# Mutating a nanobody against a Brevundimonas OmpR family regulator

The target was a DNA-binding response regulator of the OmpR family from Brevundimonas, possibly just one domain of it.

Target sequence: MENYLAAILTPAGKRRLDLTLTEFRILAHMVRTPLRVFSRSEIMQACFPNQSVLERTIDSHVSHLRRKLDAADAAGLLTNVRGVGYRLEAEV

Starting nanobody, numbered sequentially like the target: EVQLQESGGGLVQAGGSLRLSCAASGSTFSSYVMGWYRQAPGKQREVVAVIAHDGSTNYVDSVKGRFTISRDNAKNTVYLQMNSLKPEDTAVYYCNVLQLFGSLGGEWGKGTLVTVSS

A model of the two together, with the target as the first chain:
Amino acid sequence: MENYLAAILTPAGKRRLDLTLTEFRILAHMVRTPLRVFSRSEIMQACFPNQSVLERTIDSHVSHLRRKLDAADAAGLLTNVRGVGYRLEAEV
Amino acid sequence: EVQLQESGGGLVQAGGSLRLSCAASGSTFSSYVMGWYRQAPGKQREVVAVIAHDGSTNYVDSVKGRFTISRDNAKNTVYLQMNSLKPEDTAVYYCNVLQLFGSLGGEWGKGTLVTVSS
Repeated sequence: MENYLAAILTPAGKRRLDLTLTEFRILAHMVRTPLRVFSRSEIMQACFPNQSVLERTIDSHVSHLRRKLDAADAAGLLTNVRGVGYRLEAEV
Repeated sequence: EVQLQESGGGLVQAGGSLRLSCAASGSTFSSYVMGWYRQAPGKQREVVAVIAHDGSTNYVDSVKGRFTISRDNAKNTVYLQMNSLKPEDTAVYYCNVLQLFGSLGGEWGKGTLVTVSS
């Protein structure tokens, strides 16, 4: 898969975030409304329209995205709101 | 590094149109997801639209159907066509790579002011 590049601005400097297509779609949807909690169903419909996708598949993609954020010193930017869904923080 | 210069802003009547341009320099322009952002007085800079290298786009709901982001990788340029402008679209508009946080920090251009009068 071709990589989708974004930036993370940390106190230590600018970091490169290399995303898969799916990770990019999830992130691009969530940056529209920071701090909003997005349910798994909402993410599925926005990022995988007209597809039958299990919620566990969403969790797997979010887990991989979260690991990339951790490696870029941005741990805590993408949070799980237990029982509700996922939220993109405005700052770490 | 990407260096950015925005242009195309101005004063326009509600319902009017403007086309913003962003000239970028740097070896990585075509590889990055690019975005337009705006900052109204007293508010935080917010993303308006993004466009990936393959032309994939995403827009905030408030501009869907009215704004179109596009890119010309040969010219290292990103555009924002703004139609059906409303007074609430008044802001300084900035382009940059997609940034997850630190929207007040980092390297930003001077931006281009769009003023929409009623």

All structures and outcomes here come from model predictions, not experiments.

## 1. Y32W and Y59E

For the Y32W/Y59E variant, predicted affinity stayed level with the starting nanobody, which remained the working design. In CDR1, Y32 lay against target L5, A6 and R16, and the larger tryptophan also reached A7. In CDR2, Y59 had a backbone hydrogen bond with target R32, whereas glutamate only grazed that arginine despite its opposite charge. The changes may have cancelled, or neither mattered much.

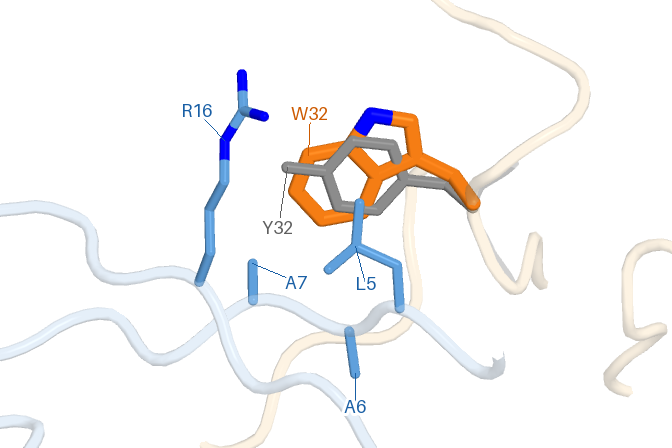
Y32W beside target L5, A6, A7 and R16, with the old side chain gray, the new one orange and target residues blue. Dashes in these pictures mark polar contacts in a single prediction; some don't hold up in repeat predictions, and the text doesn't count them.

## 2. L100I

With L100I, the nanobody was predicted to rank alongside the working design, so leucine stayed. This CDR3 residue made a backbone hydrogen bond with target A7 and nestled against I8, L27 and L77. Isoleucine kept all that, touched target L88 and added a backbone bond to L9. The hydrophobic patch apparently accepted either isomer.

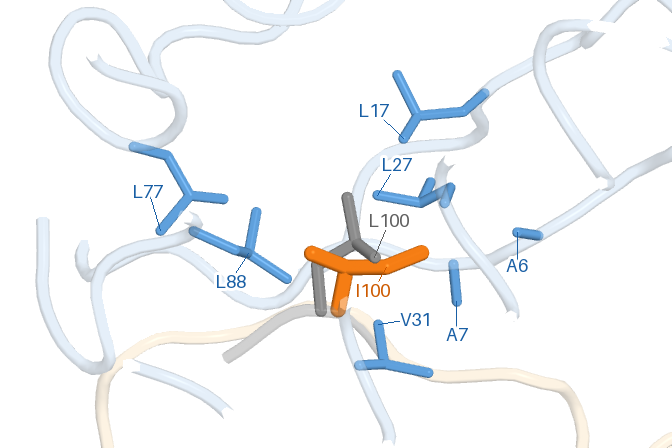
L100I among target A7, L27, L77 and L88.

## 3. V33I

The V33I variant brought no predicted gain or loss and was set aside. V33, in CDR1, rested on the target's Y4 and F24 rings and hydrogen-bonded to L5, backbone to backbone. Isoleucine preserved this and added packing against L5, with no evident benefit in this background.

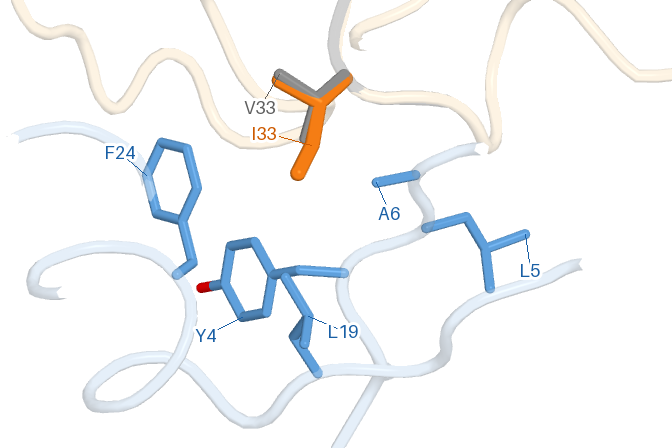
V33I next to target Y4, L5 and F24.

## 4. S56G and G105E

Together, S56G and G105E seemed to diminish predicted affinity and were dropped. S56 in CDR2 had only brushed target F24, as G105 in CDR3 had brushed L9. The variant could not be placed reliably on the target. Adding or removing glycine changes which backbone shapes are accessible, so either loop may have been disturbed.

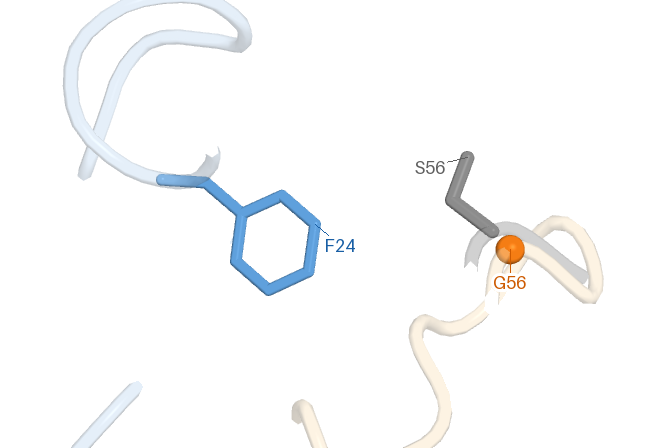
S56G near target F24.

## 5. L100P

With L100P, modelled affinity stayed put, and the working design was unchanged. Proline still touched target I8 and L77 but lost L27. Lacking an amide hydrogen, it also gave up leucine's backbone bond to A7. That these losses cost nothing visible suggested some tolerance at this position.

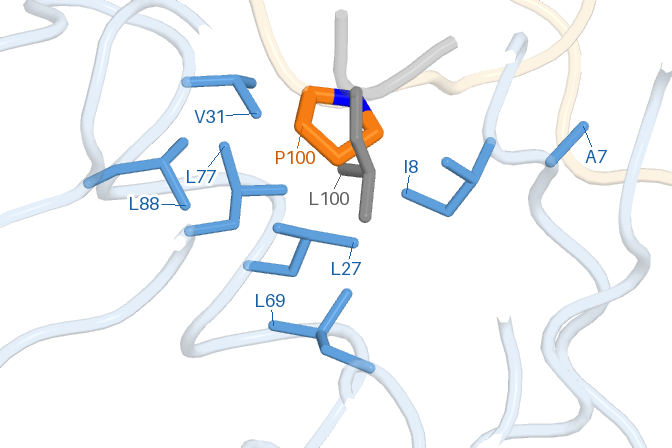
L100P with target A7, I8, L27 and L77.

## 6. S56R and G106T

For the S56R/G106T variant, predicted affinity fell sharply, and both mutations were discarded. The original residues had been peripheral, S56 by target F24 and CDR3's G106 by target L9, yet no trustworthy complex emerged. A long, charged arginine might have fitted poorly, or a branched threonine might have strained CDR3.

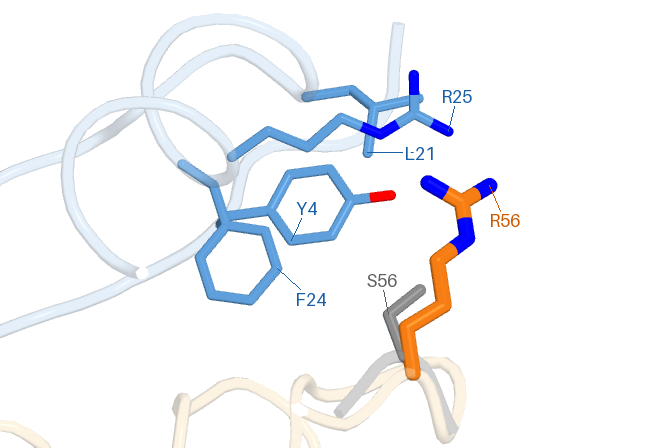
S56R laid onto the earlier design's pose, near target Y4, L21, F24 and R25.

## 7. Q99E and F101G

With Q99E and F101G, the nanobody ranked higher as a predicted binder and became the working design. Both lie in CDR3. Q99 had hardly met target A7, while glutamate settled against A7 and L9. Position 101 only skimmed target L9, L77, A90 and E91, with or without its ring.

Further along, binder S103 gained a hydrogen bond to the target's A90 backbone, and binder L104 came to rest on E91. Glycine may have let the loop settle closer, but the credit belonged to the pair.

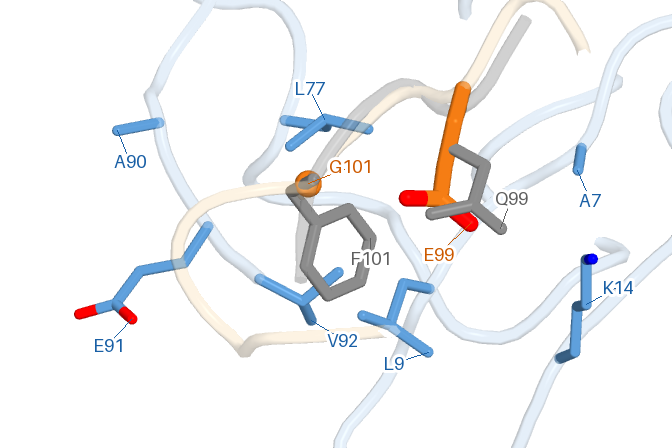
Q99E and F101G with target A7, L9, K14, A90 and E91.

## 8. V50W and G105I

The V50W/G105I variant was predicted to bind far worse and was dropped. V50 in CDR2 had sat against target F24, and G105 at the fringe of L9. The model found no convincing arrangement afterwards. Tryptophan could have crowded F24, though this variant also replaced G105, as the weaker variant 4 had.

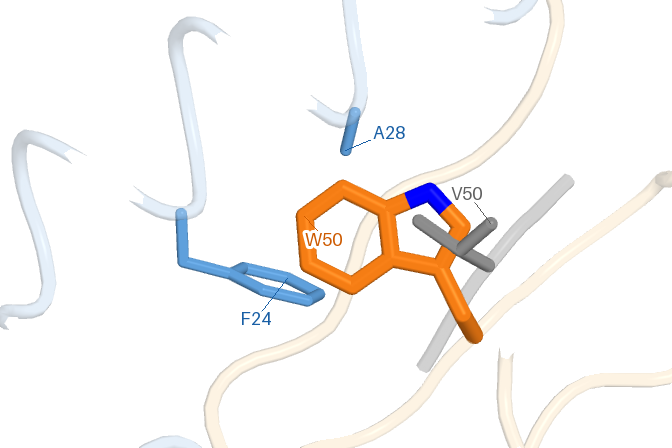
V50W facing target F24 and A28.

## 9. Y32F and L104F

Y32F with L104F seemed to cut predicted affinity severely, so neither was kept. Y32 had covered target L5 and A6, and L104 had leaned on target E91. One mutation merely removed a hydroxyl, while the other put a rigid ring into CDR3. With the new binding mode uncertain, contacts could not show which was responsible.

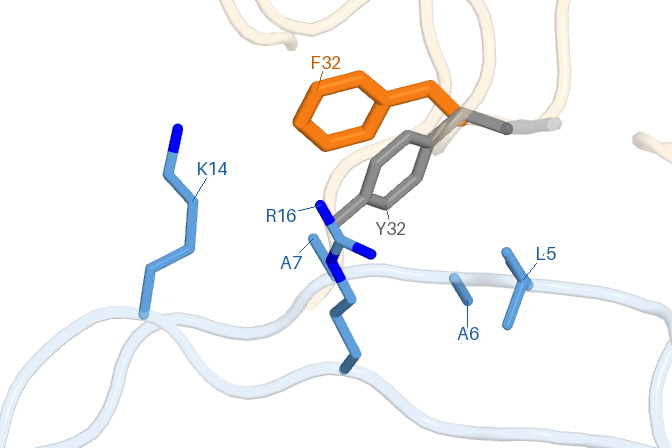
Y32F beside target L5, A6 and R16.

## 10. V33I

When V33I was made in the Q99E/F101G background, predicted affinity increased, and this became the working design. As in variant 3, isoleucine retained target Y4, F24 and the backbone bond to L5, while adding packing against L5. Its extra carbon plausibly filled the hydrophobic site better. The altered CDR3 may have let that pay off, although the contacts at position 33 did not explain the different outcome.

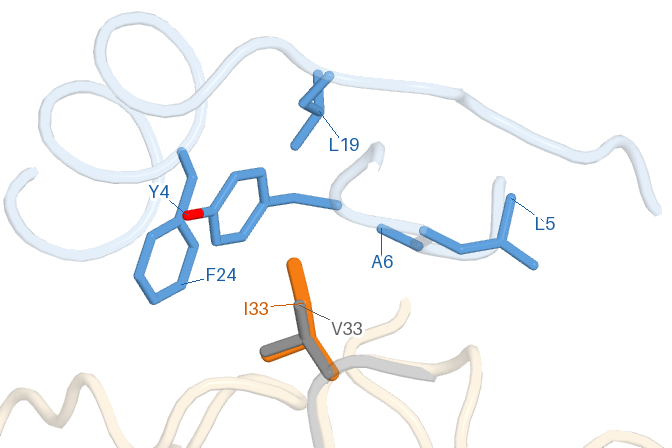
V33I against target Y4, L5 and F24.

## 11. Y32R and G102Q

For the Y32R/G102Q variant, predicted affinity fell steeply, and the working design stood. Y32 had lain over target L5 and A6, while G102 in CDR3 made glancing contact with L9 and A90. No dependable pose remained. Arginine would bring positive charge near target R16, and glutamine would restrict the loop, so either could have hurt.

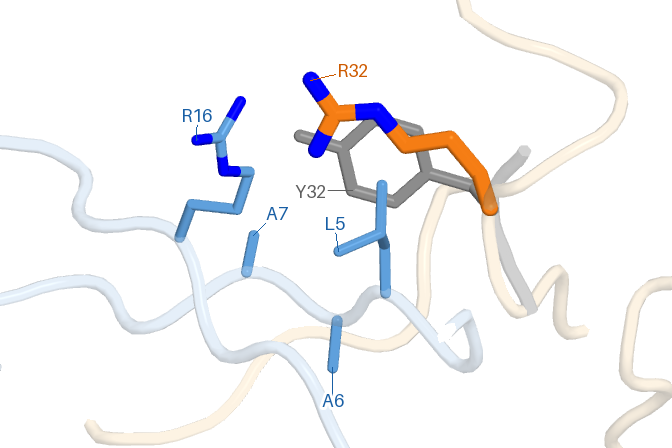
Y32R near target L5, A6 and R16.

## 12. D54E and Y59I

With D54E and Y59I, the nanobody was predicted to outrank the working design and replaced it. In CDR2, glutamate kept aspartate's hydrogen bond and packing with target Y4. Isoleucine lost Y59's backbone bond to target R32, which was evidently dispensable. Meanwhile, binder S31 in CDR1 gained packing and a backbone hydrogen bond with target L5. The longer acid may have allowed better seating along that strand, but neither mutation was tested alone.

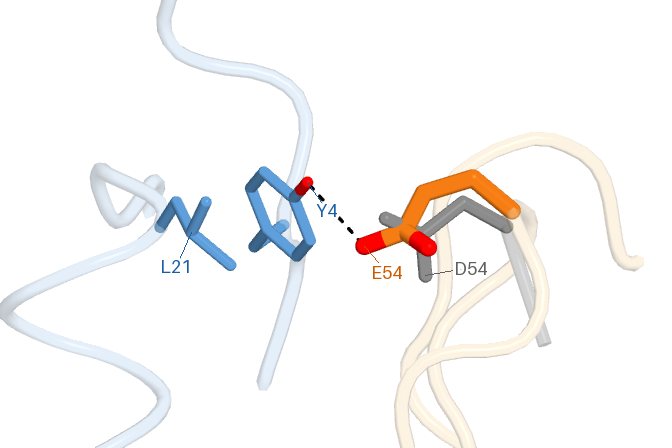
D54E with target Y4 and L21.

## 13. S31D and G101S

The S31D/G101S variant was rejected, with much weaker binding predicted. Aspartate still touched target L5 but lost S31's backbone bond to it. Serine at 101 kept only light contact with target L9 and E91, losing L77, A90 and V92. Binder E99 also lost its packing against target A7 and a salt bridge it had by then formed with K14. The nanobody appeared to loosen at both CDR1 and CDR3.

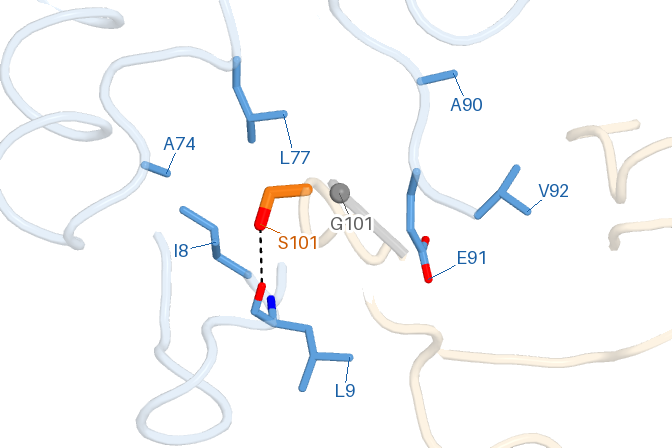
G101S near target L9, L77, A90, E91 and V92.

## 14. A52I and L98D

A52I plus L98D appeared to weaken predicted affinity greatly, and the pair was dropped. A52 in CDR2 had fitted against target Y4 and F24. L98 in CDR3 had contacted target A6 and V31, with a backbone bond to A7. The variant yielded no credible complex. Isoleucine may have been too bulky for the aromatic site, and burying aspartate against nonpolar residues is usually costly.

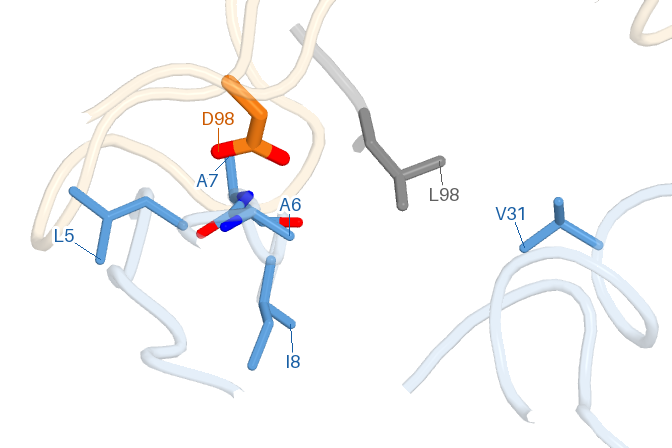
L98D laid onto the earlier design's pose, by target A6, A7 and V31.

## 15. E54D and G101D

With E54D and G101D, expected affinity decreased, so neither was carried forward. Returning to aspartate at 54 preserved the interactions with target Y4. Unlike glycine, D101 pressed against target L9 and formed a backbone bond with E91. Framework Y37 also reached target V92, but binder L100 lost L77. That loss, an acid placed near E91, or the shorter side chain at 54 may have outweighed the new contacts.

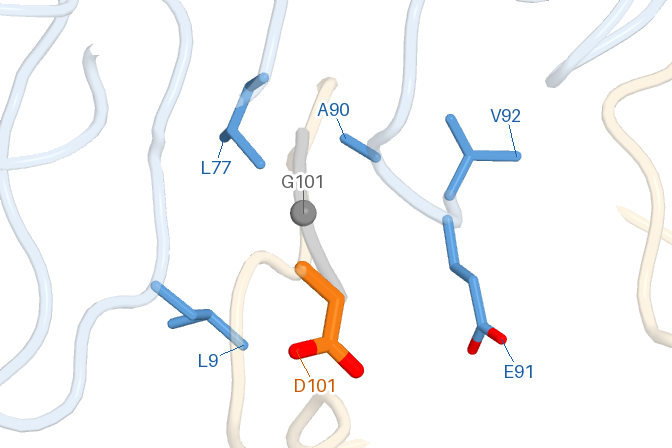
G101D with target L9, L77, A90 and E91.

## 16. S31R

For the S31R variant, predicted affinity stayed level, and serine was retained. Arginine kept the packing and backbone bond with target L5. It added a salt bridge to target D18 but also approached the positive R16, so attraction and repulsion may have offset each other.

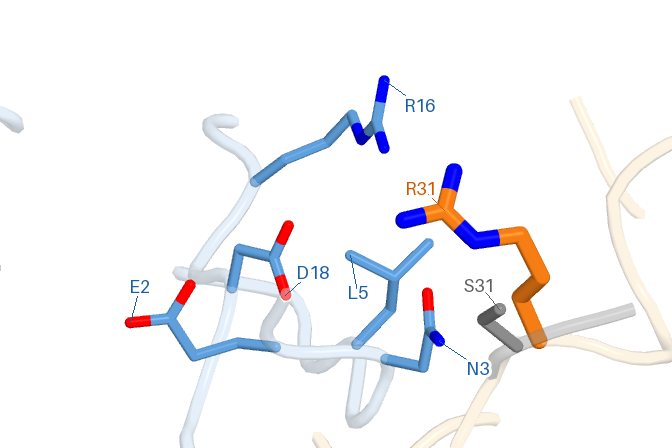
S31R near target L5, R16 and D18.

## The resulting design

The best design overall was variant 12, carrying V33I, D54E, Y59I, Q99E and F101G. It was predicted to bind far better than the starting nanobody, with a confidently modelled interface.

Final sequence: EVQLQESGGGLVQAGGSLRLSCAASGSTFSSYIMGWYRQAPGKQREVVAVIAHEGSTNIVDSVKGRFTISRDNAKNTVYLQMNSLKPEDTAVYYCNVLELGGSLGGEWGKGTLVTVSS

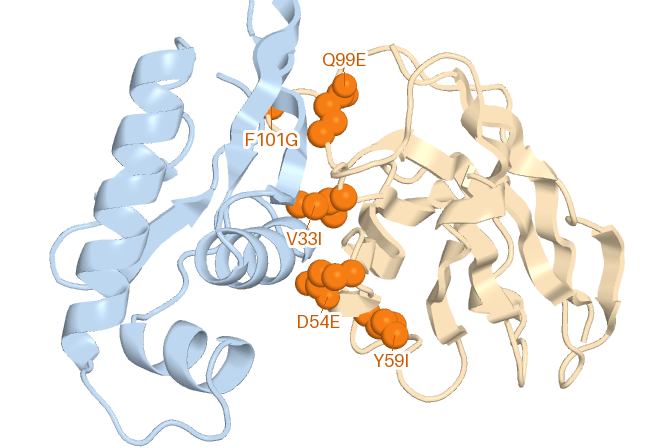
The whole final complex, with the target pale blue, the binder pale orange and side chains that differ from the start as orange spheres.

## What the predictions favored

The interface centered on the target's N3–L9 strand. Binder S31 and I33 made backbone hydrogen bonds with L5, L98 with A7, and L100 with A7 and L9.

Around that strand, the predictions favored modest hydrophobic side chains: I33, V50 and A52 against target F24, L98 against A6 and V31, and L100 against L27 and L77. Position 100 also accepted isoleucine or proline. Tyrosine at 32 covered target L5 and A6, and tryptophan was tolerated there in a paired variant.

Polar contacts completed the site, with binder E54 bonded to target Y4, E99 paired with K14, and framework D61 with R32. Glycine at 101 belonged to the best design, and both variants replacing it fared worse.

The predictions argued against extra bulk at binder positions 50, 52 and 104, an acid at 31 or 98, phenylalanine or arginine at 32, and replacing S56 or the glycines at 102, 105 and 106. Each of these warnings came from double mutants, so none convicted a single residue.